# Side-chain swaps in a minibinder against a FeoA-like domain

Our target is a ferrous iron transporter FeoA-like domain-containing protein from Marispirochaeta.

Target sequence: MRHSDGNTMMTLRTPADLRTGRSCRVSALGKGRSFRARMVSLGIRPGAILTVVGGHGAGPRLLQVGPQRVMIGAEMVRHIFVTEEPYNE

Starting binder: SRQARALAALMRAVRAQIEELPKTNPRYAADLRALRRLERKLARGELSPASQRTIFGFLEDYAKNPAAYRIVEPPDD

Predicted structure:
């Protein structure tokens, strides 16, 4: 049973932790200013909704970000912190 | 392997395509840098077969409509 955290930063999740088809909301971006600017330019900013559309394991992830589909390498994906959005089965 | 050779060929074709796109939009230069990093990983044997398949499918789609897709790959900054 997954715990409900009072602070999403306590259980840091990334899009790599989600199954294909799941949506998530960006809660924070790690690393420094250059990385954050790059993510924002892609529409990946706190509050944005991302959908995991491909990728698995230690490899890159394909994310739907608004009208664009973005392939992001694994080394960068681990610095995008998210909370999983609810879904109906 | 045949899969890796096919991916390398696709990467070369997509790189050539990006180099023909308008340079006034710096997003394509960023995509090109990311693609070159992926090419180096492939050459070093650092991409698993599953990663190769994921990248191949993505690049096929990218080639059809680059404006709808972005490639993001390290290095840092």
């Amino acid at each position: 049973m997954r715990h409900s955290d009072g602070n999403t930063m306590m259980t840091l999740r990334t899009p790599a932790d989600l199954r294909t088809g799941r949506s998530c909301r960006v809660s924070a971006l790690g690393k420094g200013r250059s990385f954050r600017a790059r993510m924002v330019s892609l529409g990946i900013r706190p509050g944005a909704i991302l959908t995991v559309v491909g990728g698995h394991g230690a490899g890159p992830r394909l994310l739907q970000v608004g009208p664009q589909r973005v392939m992001i390498g694994a080394e960068m994906v681990r610095h995008i912190f998210v909370t999983e959005e609810p879904y109906n089965e | 392997s045949r899969q890796a050779r096919a991916l390398a060929a696709l990467m070369r074709a997509v790189r050539a395509q990006i180099e023909e796109l308008p340079k006034t939009n710096p997003r394509y230069a960023a995509d090109l840098r990311a693609l070159r990093r992926l090419e180096r990983k492939l050459a070093r044997g650092e991409l698993s077969p599953a990663s190769q398949r994921t990248i191949f499918g993505f690049l096929e789609d990218y080639a059809k409509n680059p404006a709808a897709y972005r490639i993001v790959e390290p290095p840092d900054d």

Every structure and binding outcome here is a prediction from a modeled interface, and none is a measurement.

## Step 1: Tyr69Arg/Asp77Ala

We begin with the binder's strand residue Tyr69, which rests against the target's Arg69, and its terminal Asp77, which has no steady partner. As a result of these swaps, predicted affinity is lost, and the starting binder remains our working design. The variant has no reliable pose. Placing one arginine beside another may cause repulsion, but we cannot separate the swaps.

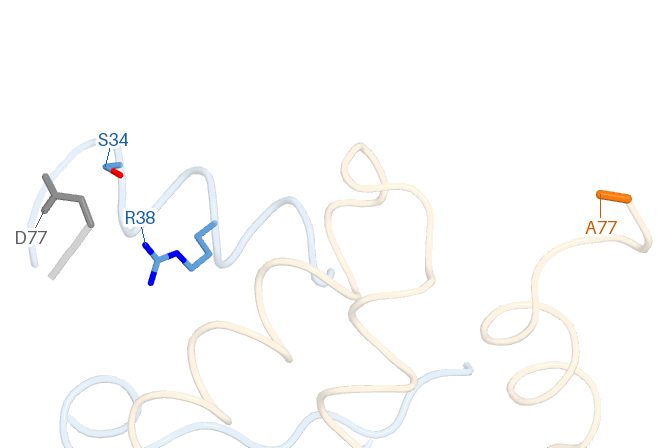
Asp77Ala, overlaid on the earlier pose near target Ser34 and Arg38, with the old side chain gray, the new one orange and target residues blue. The close-ups each come from a single predicted structure, whose polar contacts are dashed; the text goes by what most predictions agree on, which may be fewer bonds.

## Step 2: Tyr69Trp/Asp76Phe

Again we replace the tyrosine lying against target Arg69, now along with Asp76, a binder loop residue without lasting contacts. The binding outlook is likely negative, so we keep the working design. No dependable pose emerges. Tryptophan is still aromatic, but it may be too bulky here, or the added phenylalanine may be responsible.

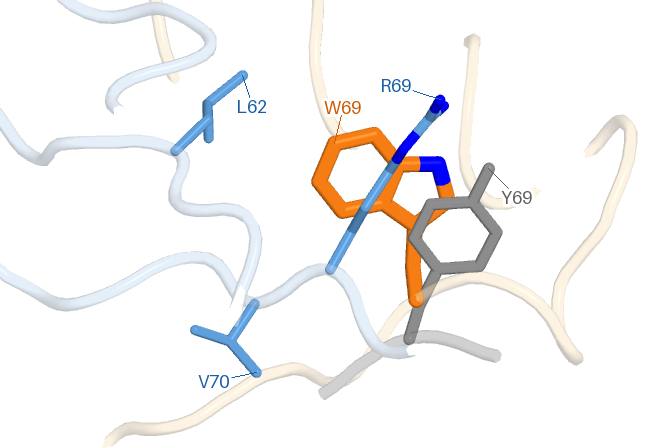
Tyr69Trp, with target Leu62, Arg69 and Val70.

## Step 3: Ala13Glu/Ser51Asp

The binder's Ala13, in helix 1, makes no steady target contact, while its Ser51, in helix 3, grazes target Gly59 and Pro60. With these swaps in place, the binder is predicted to underperform the working design, and we drop them. Its placement becomes uncertain. Aspartate may be poorly accommodated beside that uncharged target loop, though the contacts cannot settle this.

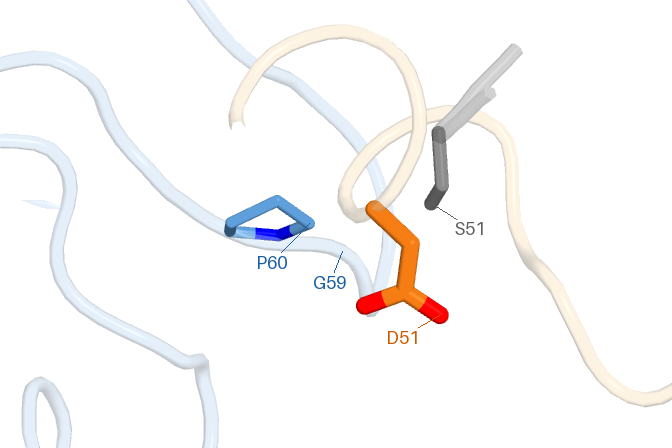
Ser51Asp, overlaid on the earlier pose beside target Gly59 and Pro60.

## Step 4: Lys41Tyr/Glu73Gln

Both of these binder residues sit near target Glu75: Lys41, in helix 2, forms a salt bridge with it, and the loop residue Glu73 brings a like charge close. Computed affinity falls, and neither swap is kept. The binder has no trustworthy pose. Glutamine should ease the repulsion, so the likelier cost is the salt bridge, which tyrosine cannot make.

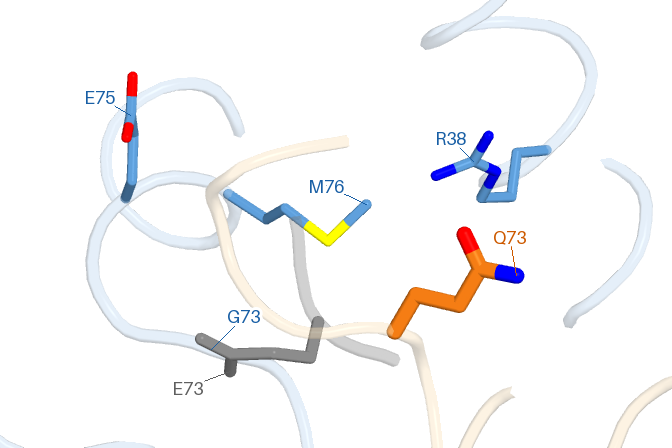
Glu73Gln, with target Arg38, Gly73, Glu75 and Met76.

## Step 5: Thr54Ser/Ala67Pro

Thr54, on the binder's helix 3, brushes target Gly55, His56 and Leu62. The backbone of its loop residue Ala67 hydrogen-bonds to target Gln68. The forecast for binding is unfavorable, and the working design stands. No pose can be assigned with confidence. Proline restricts the backbone and has no amide hydrogen, which could disturb the approach to the strand; serine also gives up a methyl group.

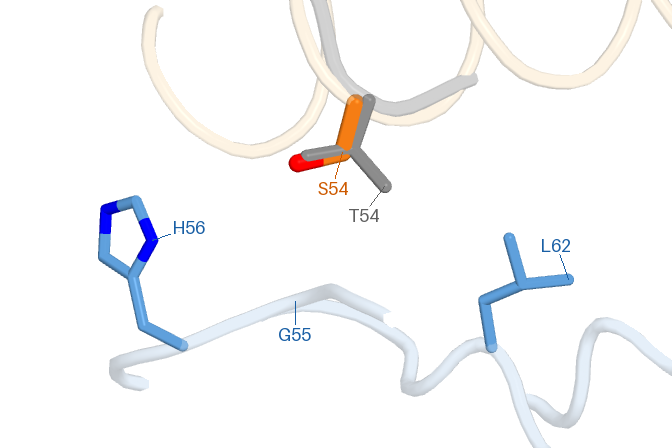
Thr54Ser, with target Gly55, His56 and Leu62.

## Step 6: Tyr69Gln/Pro74Lys

Here we change the binder's Tyr69, against target Arg69, and its Pro74, a loop residue nestled against target Glu75 and Met76. This variant is expected to fall short of the working design, so we set it aside. Its pose is unresolved. Lysine might pair with the target's glutamate, but losing both a flat ring and a rigid proline may outweigh that.

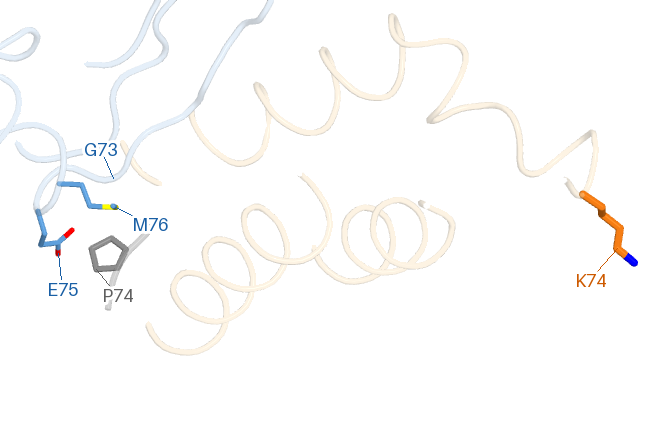
Pro74Lys, overlaid on the earlier pose near target Gly73, Glu75 and Met76.

## Step 7: Ile71Gly/Pro74Tyr

The binder's strand residue Ile71 only skims target Met71, and its Pro74 leans on target Glu75 and Met76. These swaps cost predicted affinity and are discarded. We get no convincing pose. Isoleucine favors strands while glycine is very flexible, so the strand may loosen, although the tyrosine could also contribute.

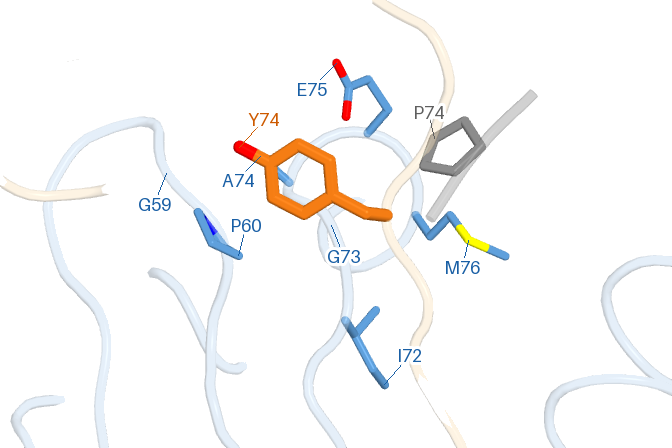
Pro74Tyr, overlaid on the earlier pose near target Ile72, Gly73, Glu75 and Met76.

## Step 8: Ala68Glu/Val72His

The binder's Ala68 pairs its backbone with target Arg69. Its strand residue Val72 pairs with target Met71 and Gly73, while the side chain sits among target Leu42, Val70, Ile72 and Met76. The modeled outlook is negative, and the working design is unchanged. The variant finds no reliable placement. Histidine is plausibly too large and polar for that hydrophobic patch, with the glutamate's role unknown.

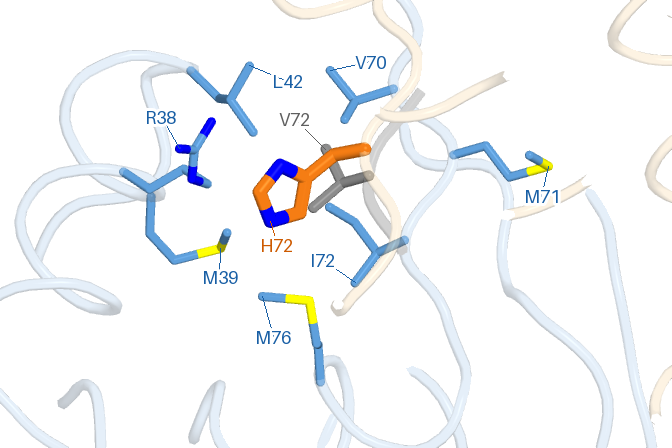
Val72His, with target Leu42, Val70, Ile72 and Met76.

## Step 9: Asp61Gly/Tyr69His

Asp61, in the binder's helix 3, has no steady target partner, and Tyr69 lies against target Arg69. With this pair in place, the binder is predicted to outperform the working design by a wide margin, and it becomes our new working design.

His69 keeps the contact with target Arg69, while Gly61 makes none. Elsewhere, the binder's Thr54 now packs against target Leu62, and its Phe58 reaches target Arg69. A smaller ring, or removal of the aspartate, may let helix 3 settle closer. We cannot credit either swap alone.

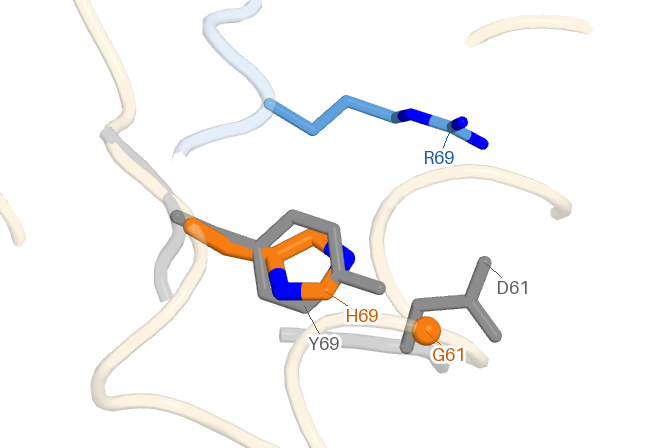
Tyr69His and Asp61Gly, with target Arg69.

## Step 10: Ser51Asn/Arg70Glu

The binder's Ser51 lightly touches target Gly59 and Pro60. Its strand residue Arg70 lies against target Leu42, Gln68 and Val70, and pairs its backbone with target Arg69 and Met71. Predicted affinity drops sharply, so we keep the working design.

Glu70 preserves the backbone bonds but packs only against target Leu42, and Asn51 adds a glancing contact with target His56. A negative charge may suit this partly hydrophobic surface poorly, though the asparagine could share the blame.

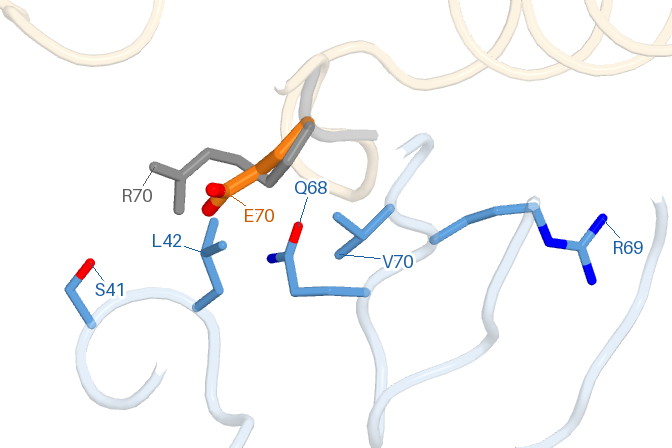
Arg70Glu, with target Leu42, Gln68, Arg69 and Val70.

## Step 11: Val72Arg/Pro74Ile

In the working design, the binder's Val72 contacts target Leu42, Ile72 and Met76, and its Pro74 also rests on that methionine. The binding outlook is likely strongly negative, and we leave both swaps behind.

Arg72 keeps the backbone pairing but loses target Ile72, while Ile74 still meets target Met76. As with histidine, a large polar side chain seems ill suited to the valine's site, and losing proline may add to the cost.

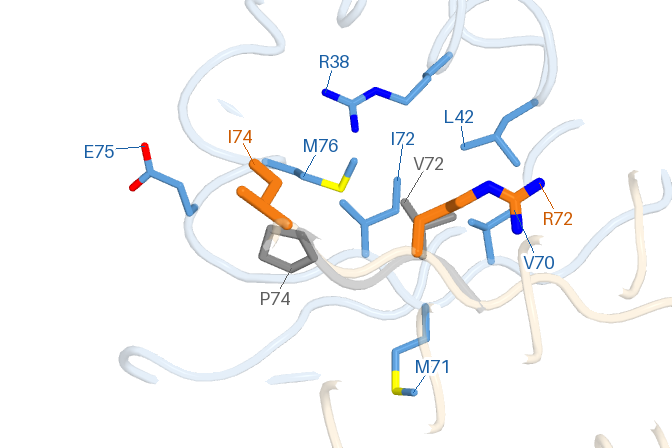
Val72Arg and Pro74Ile, with target Leu42, Ile72, Glu75 and Met76.

## Step 12: Pro22Thr/Ala68Gly

Pro22, in the binder's helix 1, has no lasting target contact, and Ala68 bonds backbone to backbone with target Arg69. The resulting binder is predicted to beat the working design, so both swaps are carried forward.

Gly68 keeps that backbone bond, and Thr22 gains no partner, so the contacts do not explain the gain. Glycine may ease the turn into the strand, or threonine may relax the helix.

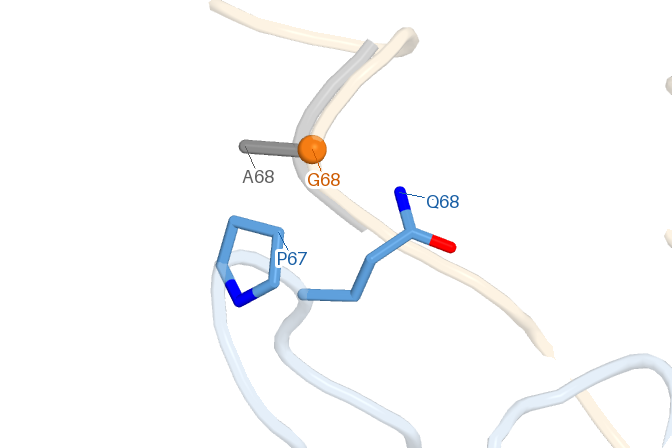
Ala68Gly, with target Pro67 and Gln68.

## Step 13: Leu38Val/His69Gln

The binder's Leu38, in helix 2, just reaches target Met71, and its His69 lies against target Arg69. With these swaps, much computed affinity is lost, and the working design stays.

Both new residues keep those contacts, but the backbone hydrogen bond from binder Ala67 to target Gln68 disappears. Glutamine at position 69 has now appeared in two unfavorable pairs, suggesting that a compact ring helps there. Valine could also weaken helix 2.

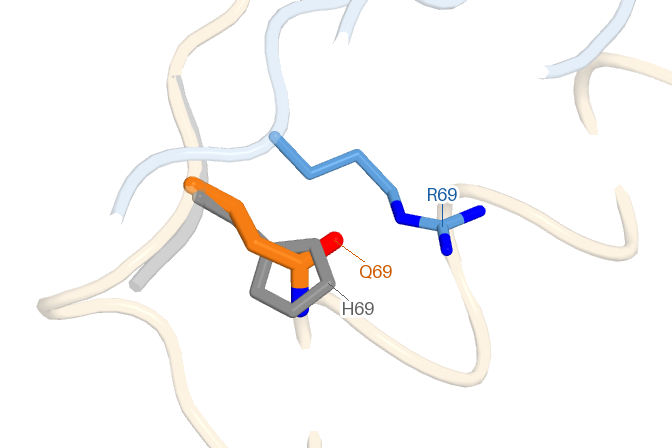
His69Gln, with target Arg69.

## Step 14: Arg70Gln/Pro74Phe

We return to the binder's Arg70, against target Leu42, Gln68 and Val70, and its Pro74, against target Glu75 and Met76. The predicted outlook is about neutral, so we do not adopt the pair.

Gln70 retains the backbone bonds and target Leu42, and hydrogen-bonds to target Gln68. Phe74 only grazes target Met76. The binder's Phe58 picks up target Val70, while its Ala50 loses target His56. Gains and losses may cancel, and position 70 apparently need not be positive.

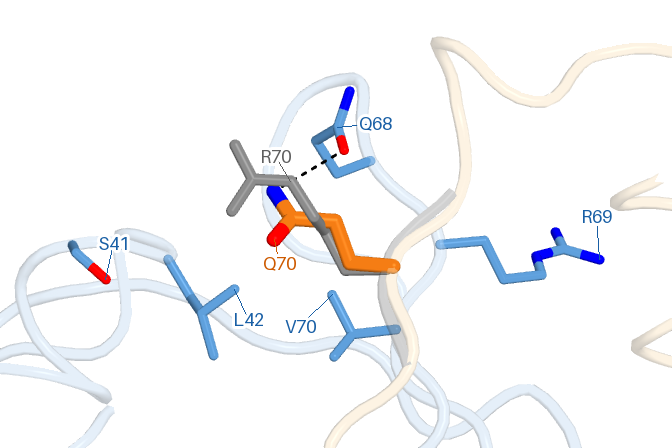
Arg70Gln, with target Leu42, Gln68, Arg69 and Val70.

## Step 15: Ser51Val/Phe58Ile

Both positions lie in the binder's helix 3, where Ser51 skims target Gly59 and Pro60, and Phe58 spans target Leu62, Arg69 and Met71. This variant is predicted to trail the working design badly, and we discard it. No credible pose remains. Isoleucine is hydrophobic but probably cannot cover the same surface as a broad ring; the valine may matter too.

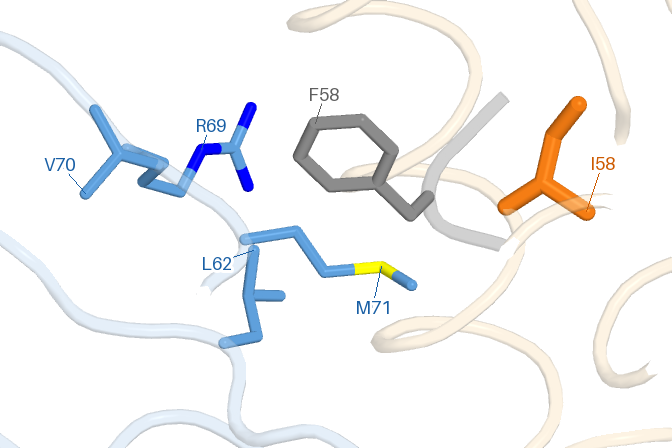
Phe58Ile, with target Leu62, Arg69, Val70 and Met71.

## Step 16: Ala50Asn/Val72Thr

Ala50, in the binder's helix 3, rests on target His56, and Val72 occupies the patch of target Leu42, Ile72 and Met76. Predicted affinity is essentially neither gained nor lost, and the working design stands.

Asn50 makes only faint contact with the histidine. Thr72 keeps the backbone bonds, along with target Leu42 and Met76. It loses target Ile72 just as arginine did, so that contact alone is unlikely to be decisive. Threonine shares valine's small, branched shape, which probably matters more.

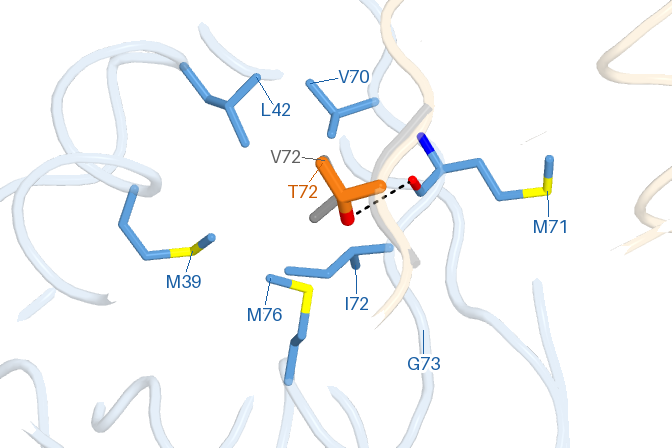
Val72Thr, with target Leu42, Val70, Ile72 and Met76.

## Step 17: Arg37Lys/Glu73Gln

Arg37, in the binder's helix 2, has no steady target partner, and its Glu73 now brushes target Gly73 and Met76. The binding outlook is likely positive, and this variant becomes the working design.

Gln73 makes a hydrogen bond involving the backbone with target Arg38, while Lys37 gains no contact. Removing a negative charge near target Glu75 may also help. Unlike in step 4, binder Lys41 is retained, but neither comparison isolates the glutamine.

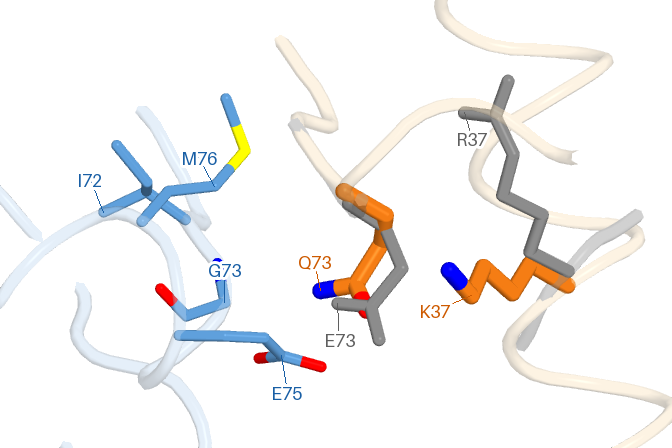
Glu73Gln and Arg37Lys, with target Ile72, Gly73, Glu75 and Met76.

## Step 18: Ala50Phe/Phe58Lys

The binder's Ala50 sits against target His56, and its Phe58 covers target Leu62, Arg69 and Met71. With these swaps in place, the binder is expected to do far worse than the working design, which we retain. The pose is no longer dependable. Lysine removes the ring and could put a positive charge beside target Arg69, while phenylalanine may crowd the alanine's site.

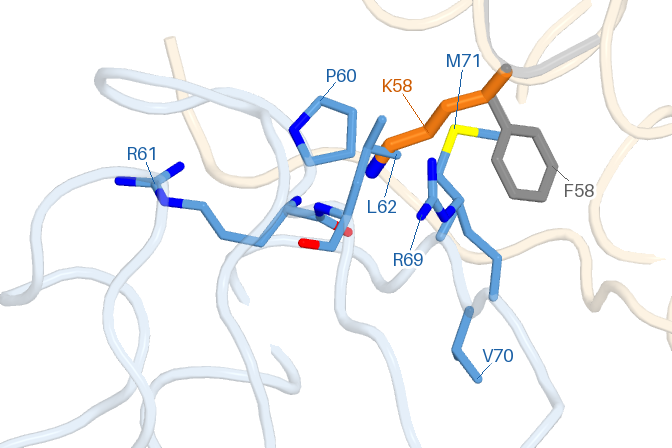
Phe58Lys, overlaid on the earlier pose near target Leu62, Arg69, Val70 and Met71.

## The resulting design

The best design overall comes from step 17 and carries Pro22Thr/Arg37Lys/Asp61Gly/Ala68Gly/Tyr69His/Glu73Gln. It is predicted to bind far better than the starting binder, with a confidently modeled interface.

Final binder: SRQARALAALMRAVRAQIEELTKTNPRYAADLRALRKLERKLARGELSPASQRTIFGFLEGYAKNPAGHRIVQPPDD

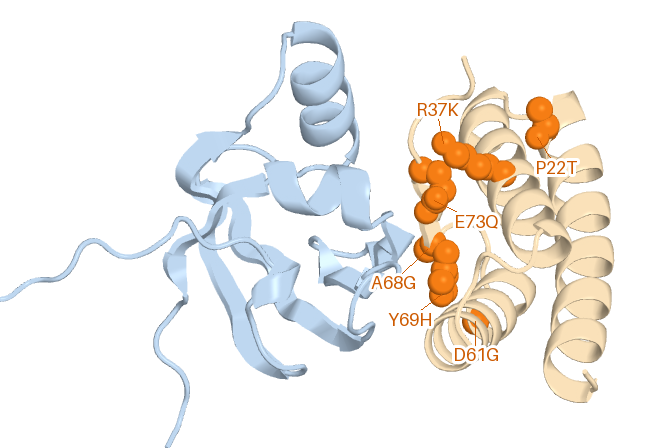
The whole final complex, with the target pale blue, the binder pale orange and side chains that differ from the start as orange spheres.

## What this target wants

The predictions favor backbone pairing from binder positions 68, 70 and 72 to target Arg69, Met71 and Gly73. Along that stretch, they favor glycine at 68, histidine at 69, arginine or glutamine at 70, and a small, branched valine or threonine at 72.

Beside the strand, the favored binder keeps Phe58 over target Leu62, Arg69 and Met71. Binder Ala50, Thr54 and Ile55 extend that packing to target His56, Leu62, Pro60 and Met71. Near target Glu75, the models favor binder Lys41 for the salt bridge, a neutral Gln73, and Pro74, although phenylalanine at 74 is tolerated in one pair. Gly61, Thr22 and Lys37 accompany predicted gains without steady target contacts.

The predictions argue against replacing binder Phe58 or Lys41, and against large polar residues at 72, glutamate at 70, proline at 67 and glycine at 71. Since every swap comes with a partner, each of these preferences remains an inference.